Interviewer: What is the target?

Designer: It is CutA, a divalent-cation tolerance protein from Rhodocyclales, and our sequence may be just one domain of it. The binder is a nanobody, modelled against a site that combines a helix, strands and loops.

Interviewer: The target sequence is: MTTQLVLTTAPDTELADRLAHELIANGLAACVKQFAPCQSTYRWQGQIERTTEIPLVIVTDDTRYPELEAWLKAAHPYDLPEILAIPCTGGHPGYLAWASNCTRAPT

The starting nanobody is: EVQLVESGGGLVQPGGSLRLSCVGSGRTLSKLATGWYRQAPGQEPEFLARIYIDGSTYYADSVKGRFTISRDLAKSTVYLQMDYLKPEDTAVYYCNAILTDTPGAAWGQGTQVTVSS

A model of the two together, with the target as the first chain:
Amino acid sequence: MTTQLVLTTAPDTELADRLAHELIANGLAACVKQFAPCQSTYRWQGQIERTTEIPLVIVTDDTRYPELEAWLKAAHPYDLPEILAIPCTGGHPGYLAWASNCTRAPT
Amino acid sequence: EVQLVESGGGLVQPGGSLRLSCVGSGRTLSKLATGWYRQAPGQEPEFLARIYIDGSTYYADSVKGRFTISRDLAKSTVYLQMDYLKPEDTAVYYCNAILTDTPGAAWGQGTQVTVSS
Repeated sequence: MTTQLVLTTAPDTELADRLAHELIANGLAACVKQFAPCQSTYRWQGQIERTTEIPLVIVTDDTRYPELEAWLKAAHPYDLPEILAIPCTGGHPGYLAWASNCTRAPT
Repeated sequence: EVQLVESGGGLVQPGGSLRLSCVGSGRTLSKLATGWYRQAPGQEPEFLARIYIDGSTYYADSVKGRFTISRDLAKSTVYLQMDYLKPEDTAVYYCNAILTDTPGAAWGQGTQVTVSS
């Protein structure tokens, strides 16, 4: 089992709060960090666009990531939401154990 | 490009009612989830209500039972009916729309609501 950081964004604070709450409530994340708003710069239909989004960092277990991804796709308002997983190559052992317990399916 | 304009704010006595309007242009509201926020001076913005693409609604506990969100897709307009207004409801009210095919949300410029005797 490997702890993963999953990056996504939300269009406003209510969606950020709701996604964070539901990820925790469903046992798909140990923690969700909601950051200050950022500017996203991207190309859309030939034009460079800018918009404000709220970055989220989700702490989860790699064994739960497929279910987390599917849940985010269904719950997220975007047609193509940003969902990027980064494996942790190390960490405080107590924190890693806690994160795994938070995301472990009940037996 | 989406443009949102709020209207219907003003001065009202406690216990009164107001109906705010959010008129959208550039895209149809049928592809947008539209919500209302408010912000009093020196406070963080507070979510009030949202109407989703399928017409379902969600309300913050602080306004549930007093505020009603609705829409008229033919007029490209979302409404916030505010009943039993209290002085604590005094704020600038903003609507936003969540774009599904691009990142972010569009925001209006706000309309002032003042509840005072």

How do they meet?

Designer: Everything said here about structure and binding comes from computed predictions, not measurements. Numbering runs sequentially along each chain, with no antibody scheme. The binder's framework and CDR2 face the target's D12, T13, E14, L15 and R18. Its CDR3 reaches from the target's P11 and D12 across the P77 to D79 loop to strand residues Y42, W44 and E53.

Interviewer: Every substitution is in the binder. What does T100->V do in CDR3?

Designer: It is predicted to diminish binding sharply, leaving no reliable pose. T100 forms a backbone-to-backbone hydrogen bond with the target's D79. Valine could keep that bond, so the contact doesn't explain the loss, though replacing a hydroxyl with a methyl may be costly beside an acidic residue.

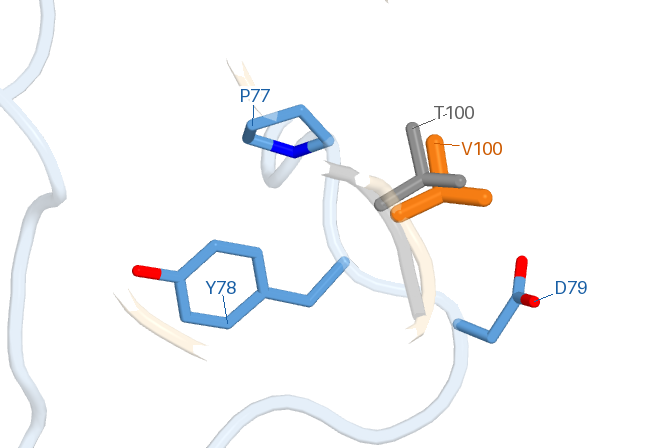
T100->V near the target's P77, Y78 and D79, with the old side chain gray, the new one orange and target residues blue. Here and below, any dashes link polar atoms that lie close in one sampled model; a bond that most other predictions lack is treated as absent in the text.

Interviewer: And L99->M, next door?

Designer: The calculation favors it, and this mutant becomes the working design. Both leucine and methionine only graze the target's Y78. Elsewhere, the binder's T100 gains another hydrogen bond to the target's D79, and its P103 now rests against the target's T51. The flexible methionine may help indirectly, by letting CDR3 settle.

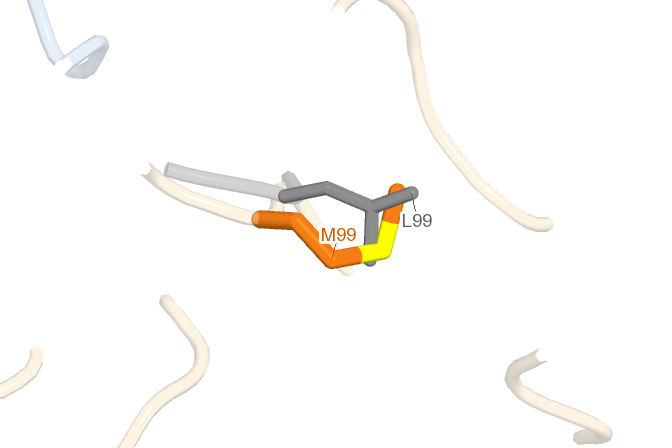
L99->M, with no target residue near enough to draw.

Interviewer: What about I98->L, also in CDR3?

Designer: It is strongly disfavored by the calculation. I98 sits against the target's P11 and P77, while the mutant has no convincing placement. Leucine is equally large and hydrophobic but branches farther from the backbone, so shape probably matters here.

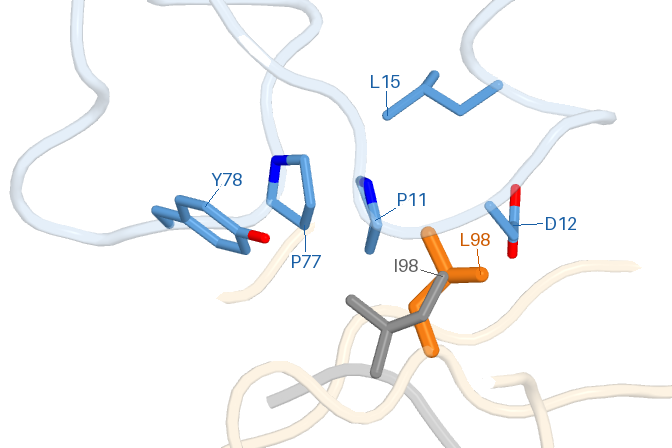
I98->L among the target's P11, D12, L15, P77 and Y78.

Interviewer: How does G104->S fare, later in that loop?

Designer: It is predicted to diminish binding greatly. The backbone of G104 hydrogen-bonds to the target's Y78, and with serine the complex becomes uncertain. Even a small side chain may crowd this spot or restrict the backbone.

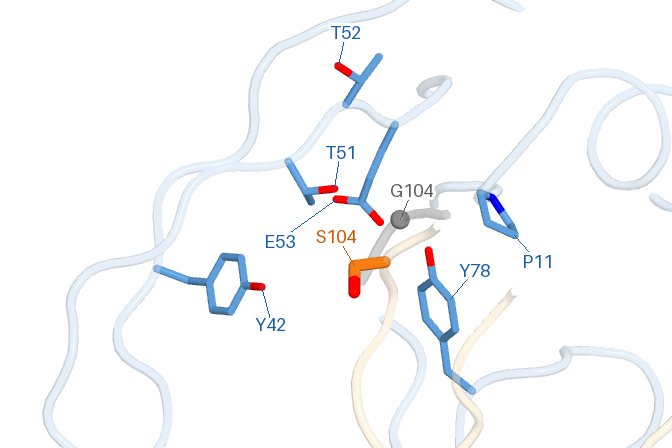
G104->S laid onto the earlier pose, near the target's Y42, T51, E53 and Y78.

Interviewer: What happens with I53->T in CDR2?

Designer: Predicted binding is essentially unchanged, so I53 stays. Neither residue touches the target consistently. The binder's R50 loses its packing against the target's L15, and T100 loses its extra bond to the target's D79, which suggests neither contact is decisive.

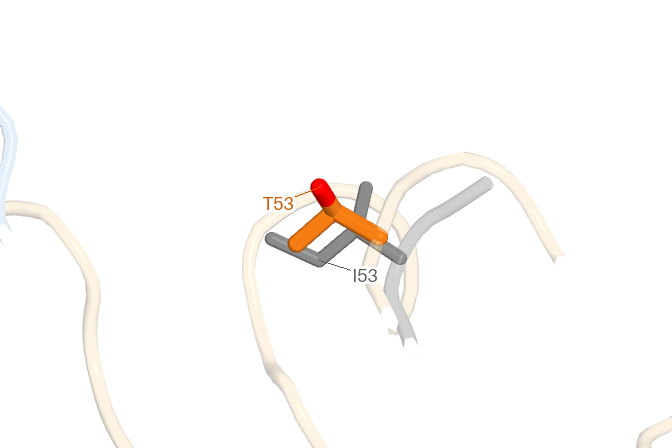
I53->T, with no target residue within drawing range.

Interviewer: Back in CDR3, what of P103->D?

Designer: The calculation heavily disfavors it. P103 nestles against the target's Y42, T51, E53 and Y78, whereas aspartate yields no trustworthy pose. It removes a rigid, nonpolar ring and could put negative charge beside the target's E53.

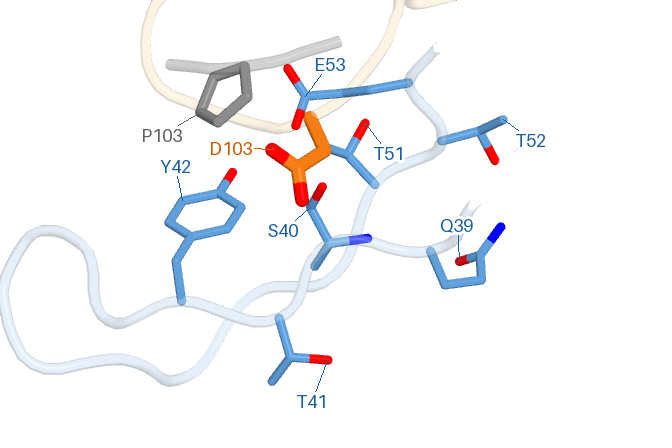
P103->D laid onto the earlier pose, near the target's Y42, T51 and E53.

Interviewer: How about Y58->Q in CDR2?

Designer: This mutant is predicted to diminish binding by a wide margin. Y58 lies against the target's E14 and R18, and with glutamine no dependable arrangement emerges. A flexible amide may be a poor replacement for a flat ring supporting those long side chains.

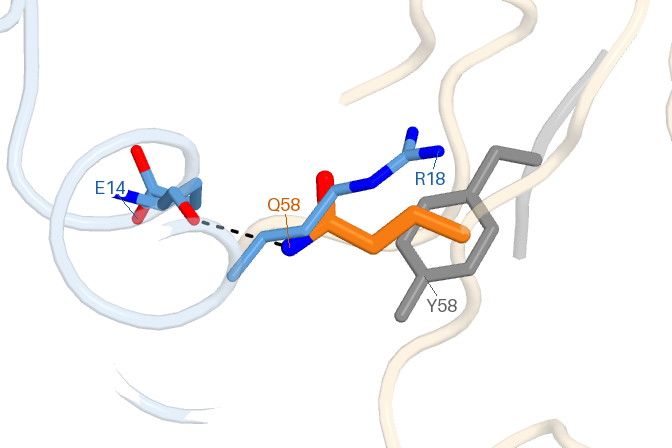
Y58->Q beside the target's E14 and R18.

Interviewer: And Y58->H?

Designer: The calculation is about neutral on it, and the working design keeps tyrosine. Histidine still packs against the target's E14 but not R18, and the binder's R50 loses touch with the target's L15. Taken with glutamine, this suggests that a ring against E14 matters more than reaching R18.

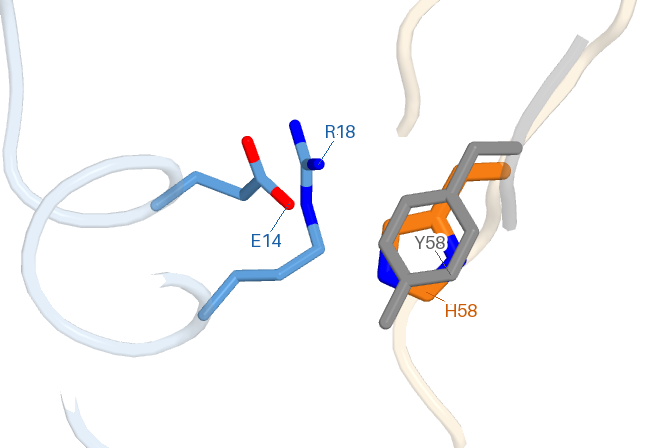
Y58->H beside the target's E14 and R18.

Interviewer: What does I98->M give?

Designer: It is strongly disfavored by the calculation, with no credible pose to replace isoleucine's fit against the target's P11 and P77. Like leucine, methionine is hydrophobic but lacks a branch next to the backbone. That branch may both fill the space and stiffen the loop.

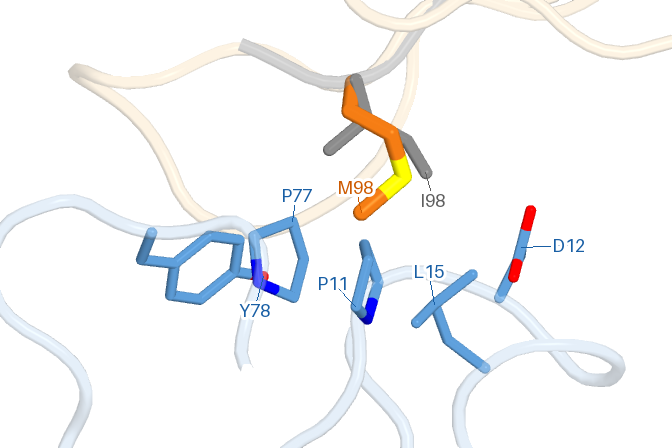
I98->M laid onto the earlier pose, among the target's P11, L15, P77 and Y78.

Interviewer: Suppose we take G104->F?

Designer: Phenylalanine is predicted to diminish binding severely. Where glycine bonds through its backbone to the target's Y78, this mutant cannot be placed with confidence. If serine is already too much, a bulky ring is unlikely to fit.

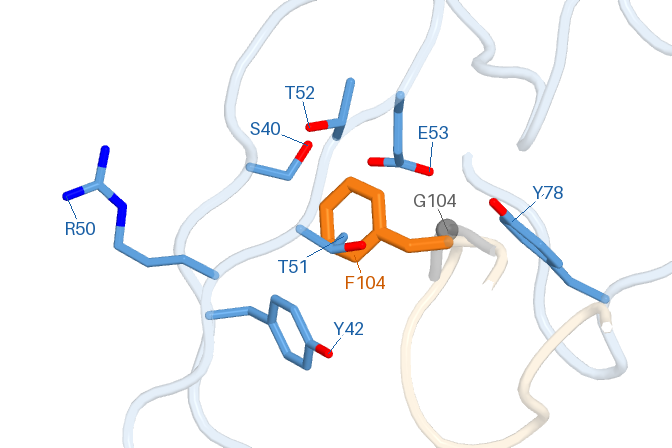
G104->F laid onto the earlier pose, near the target's Y42, T51, E53 and Y78.

Interviewer: What is the prediction for P103->Q?

Designer: The calculation disfavors it by a large margin. Proline's packing against the target's Y42, T51, E53 and Y78 again gives way to an uncertain complex. Glutamine is uncharged, so repulsion cannot explain both mutants here. Losing proline's compact shape and backbone constraint is the likelier shared cause.

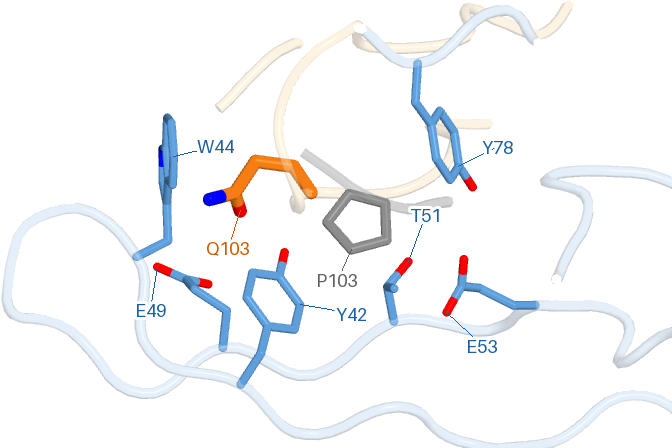
P103->Q laid onto the earlier pose, near the target's Y42, T51, E53 and Y78.

Interviewer: What about Y52->W in CDR2?

Designer: It is predicted to boost binding, and joins M99 in the working design. Tyrosine hydrogen-bonds to the target's R18, while tryptophan packs against the target's L15 instead. Covering a leucine with a broad ring plausibly gains more than a polar bond that competes with water.

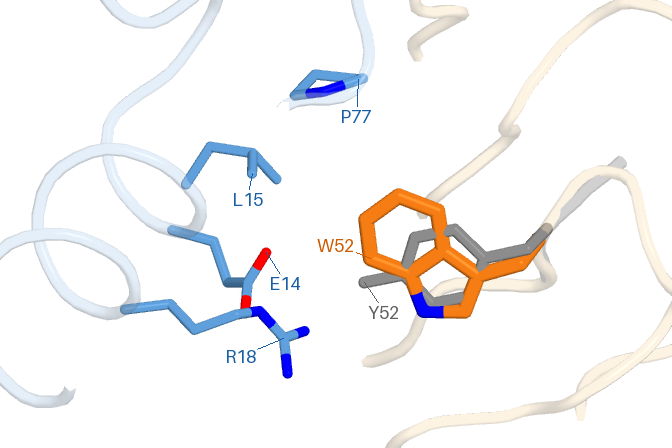
Y52->W near the target's E14, L15, R18 and P77.

Interviewer: How does G104->P compare with that design?

Designer: It is heavily disfavored by the calculation. The nanobody adopts a different pose, with proline against the target's A70 in place of glycine's bond to the target's Y78. Proline restricts the backbone and has no amide hydrogen, so the loop probably cannot keep its former fit.

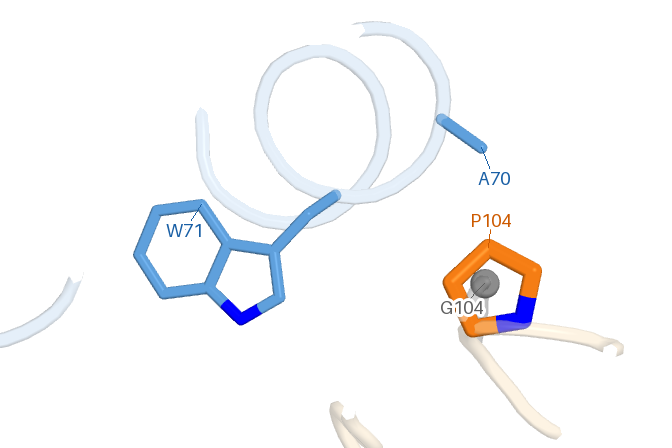
G104->P near the target's A70 and W71, with the old binder laid onto the new pose.

Interviewer: And T102->K in CDR3?

Designer: The calculation favors this substitution, and it is carried forward. Threonine packs against the target's W44. Lysine keeps that contact and adds a salt bridge to the target's E49. Its long hydrocarbon stem seems suited to lying along the ring while its charged tip reaches the acid.

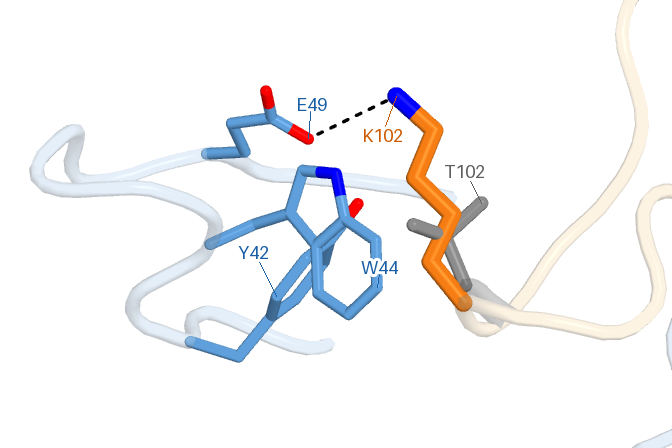
T102->K near the target's Y42, W44 and E49.

Interviewer: What follows from G104->N?

Designer: It is predicted to diminish binding substantially. Asparagine hydrogen-bonds to the target's T51, but the backbone bond to the target's Y78 is gone. The binder's P103 also loses contact with T51, while its T100 gains packing against the target's P77. The loop appears to shift to accommodate a side chain, and the new contacts do not compensate.

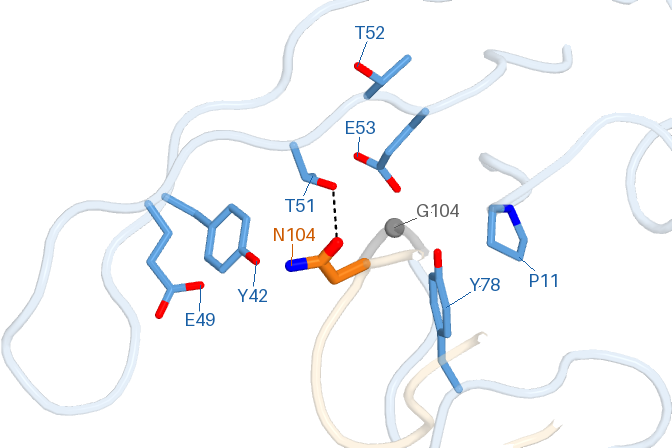
G104->N near the target's Y42, T51, E53 and Y78.

Interviewer: What does R50->H do in CDR2?

Designer: The calculation strongly disfavors it, and no reliable pose remains. R50 forms salt bridges with the target's D12 and E14, despite lying near the target's like-charged R18. Histidine is shorter and mostly neutral, so it probably cannot serve both acids.

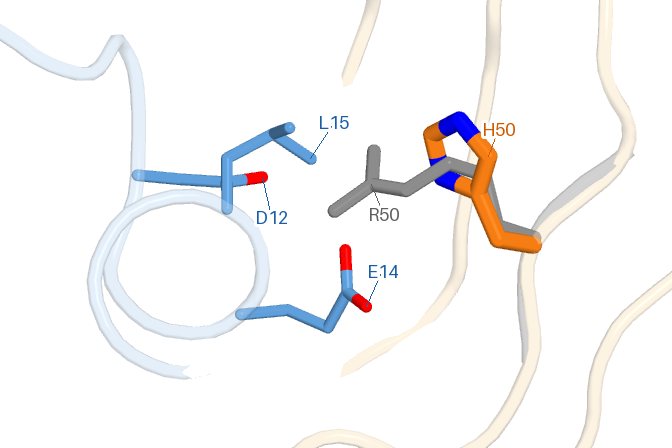
R50->H laid onto the earlier pose, near the target's D12, E14 and L15.

Interviewer: Which design comes out best overall?

Designer: The one carrying Y52->W/L99->M/T102->K. It is predicted to boost binding greatly over the start, although its modelled interface is only moderately confident.

Its sequence is: EVQLVESGGGLVQPGGSLRLSCVGSGRTLSKLATGWYRQAPGQEPEFLARIWIDGSTYYADSVKGRFTISRDLAKSTVYLQMDYLKPEDTAVYYCNAIMTDKPGAAWGQGTQVTVSS

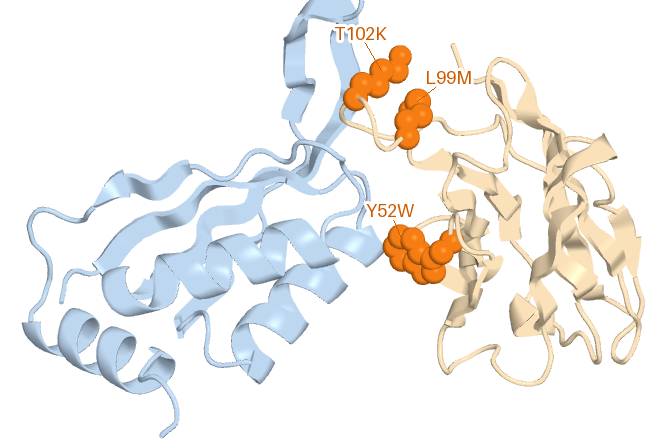
The final complex, with the target pale blue, the binder pale orange and side chains that differ from the start as orange spheres.

Interviewer: So what does this target want from a binder?

Designer: Around the helix, the predictions favor arginine at binder position 50 to pair with the target's D12 and E14, tryptophan at 52 to cover L15, and a ring at 58, tyrosine or histidine, against E14. The binder's Y37 and N96 also hydrogen-bond to the target's D12, and its F47 packs against E14, but these positions are untested.

In CDR3, they favor isoleucine at 98 against the target's P11 and P77, methionine at 99, and threonine at 100 beside D79. Lysine at 102 spans the target's W44 and E49, proline at 103 fits against Y42 and Y78, and glycine at 104 keeps the backbone bond to Y78.

They argue against adding a side chain at 104, putting polar residues at 103, or giving up the charge at 50 or the ring at 58. Even look-alike replacements at 98 and 100 are disfavored. The predicted gains come from extending hydrophobic and charged contacts, or subtly adjusting the loop, while those anchors stay in place.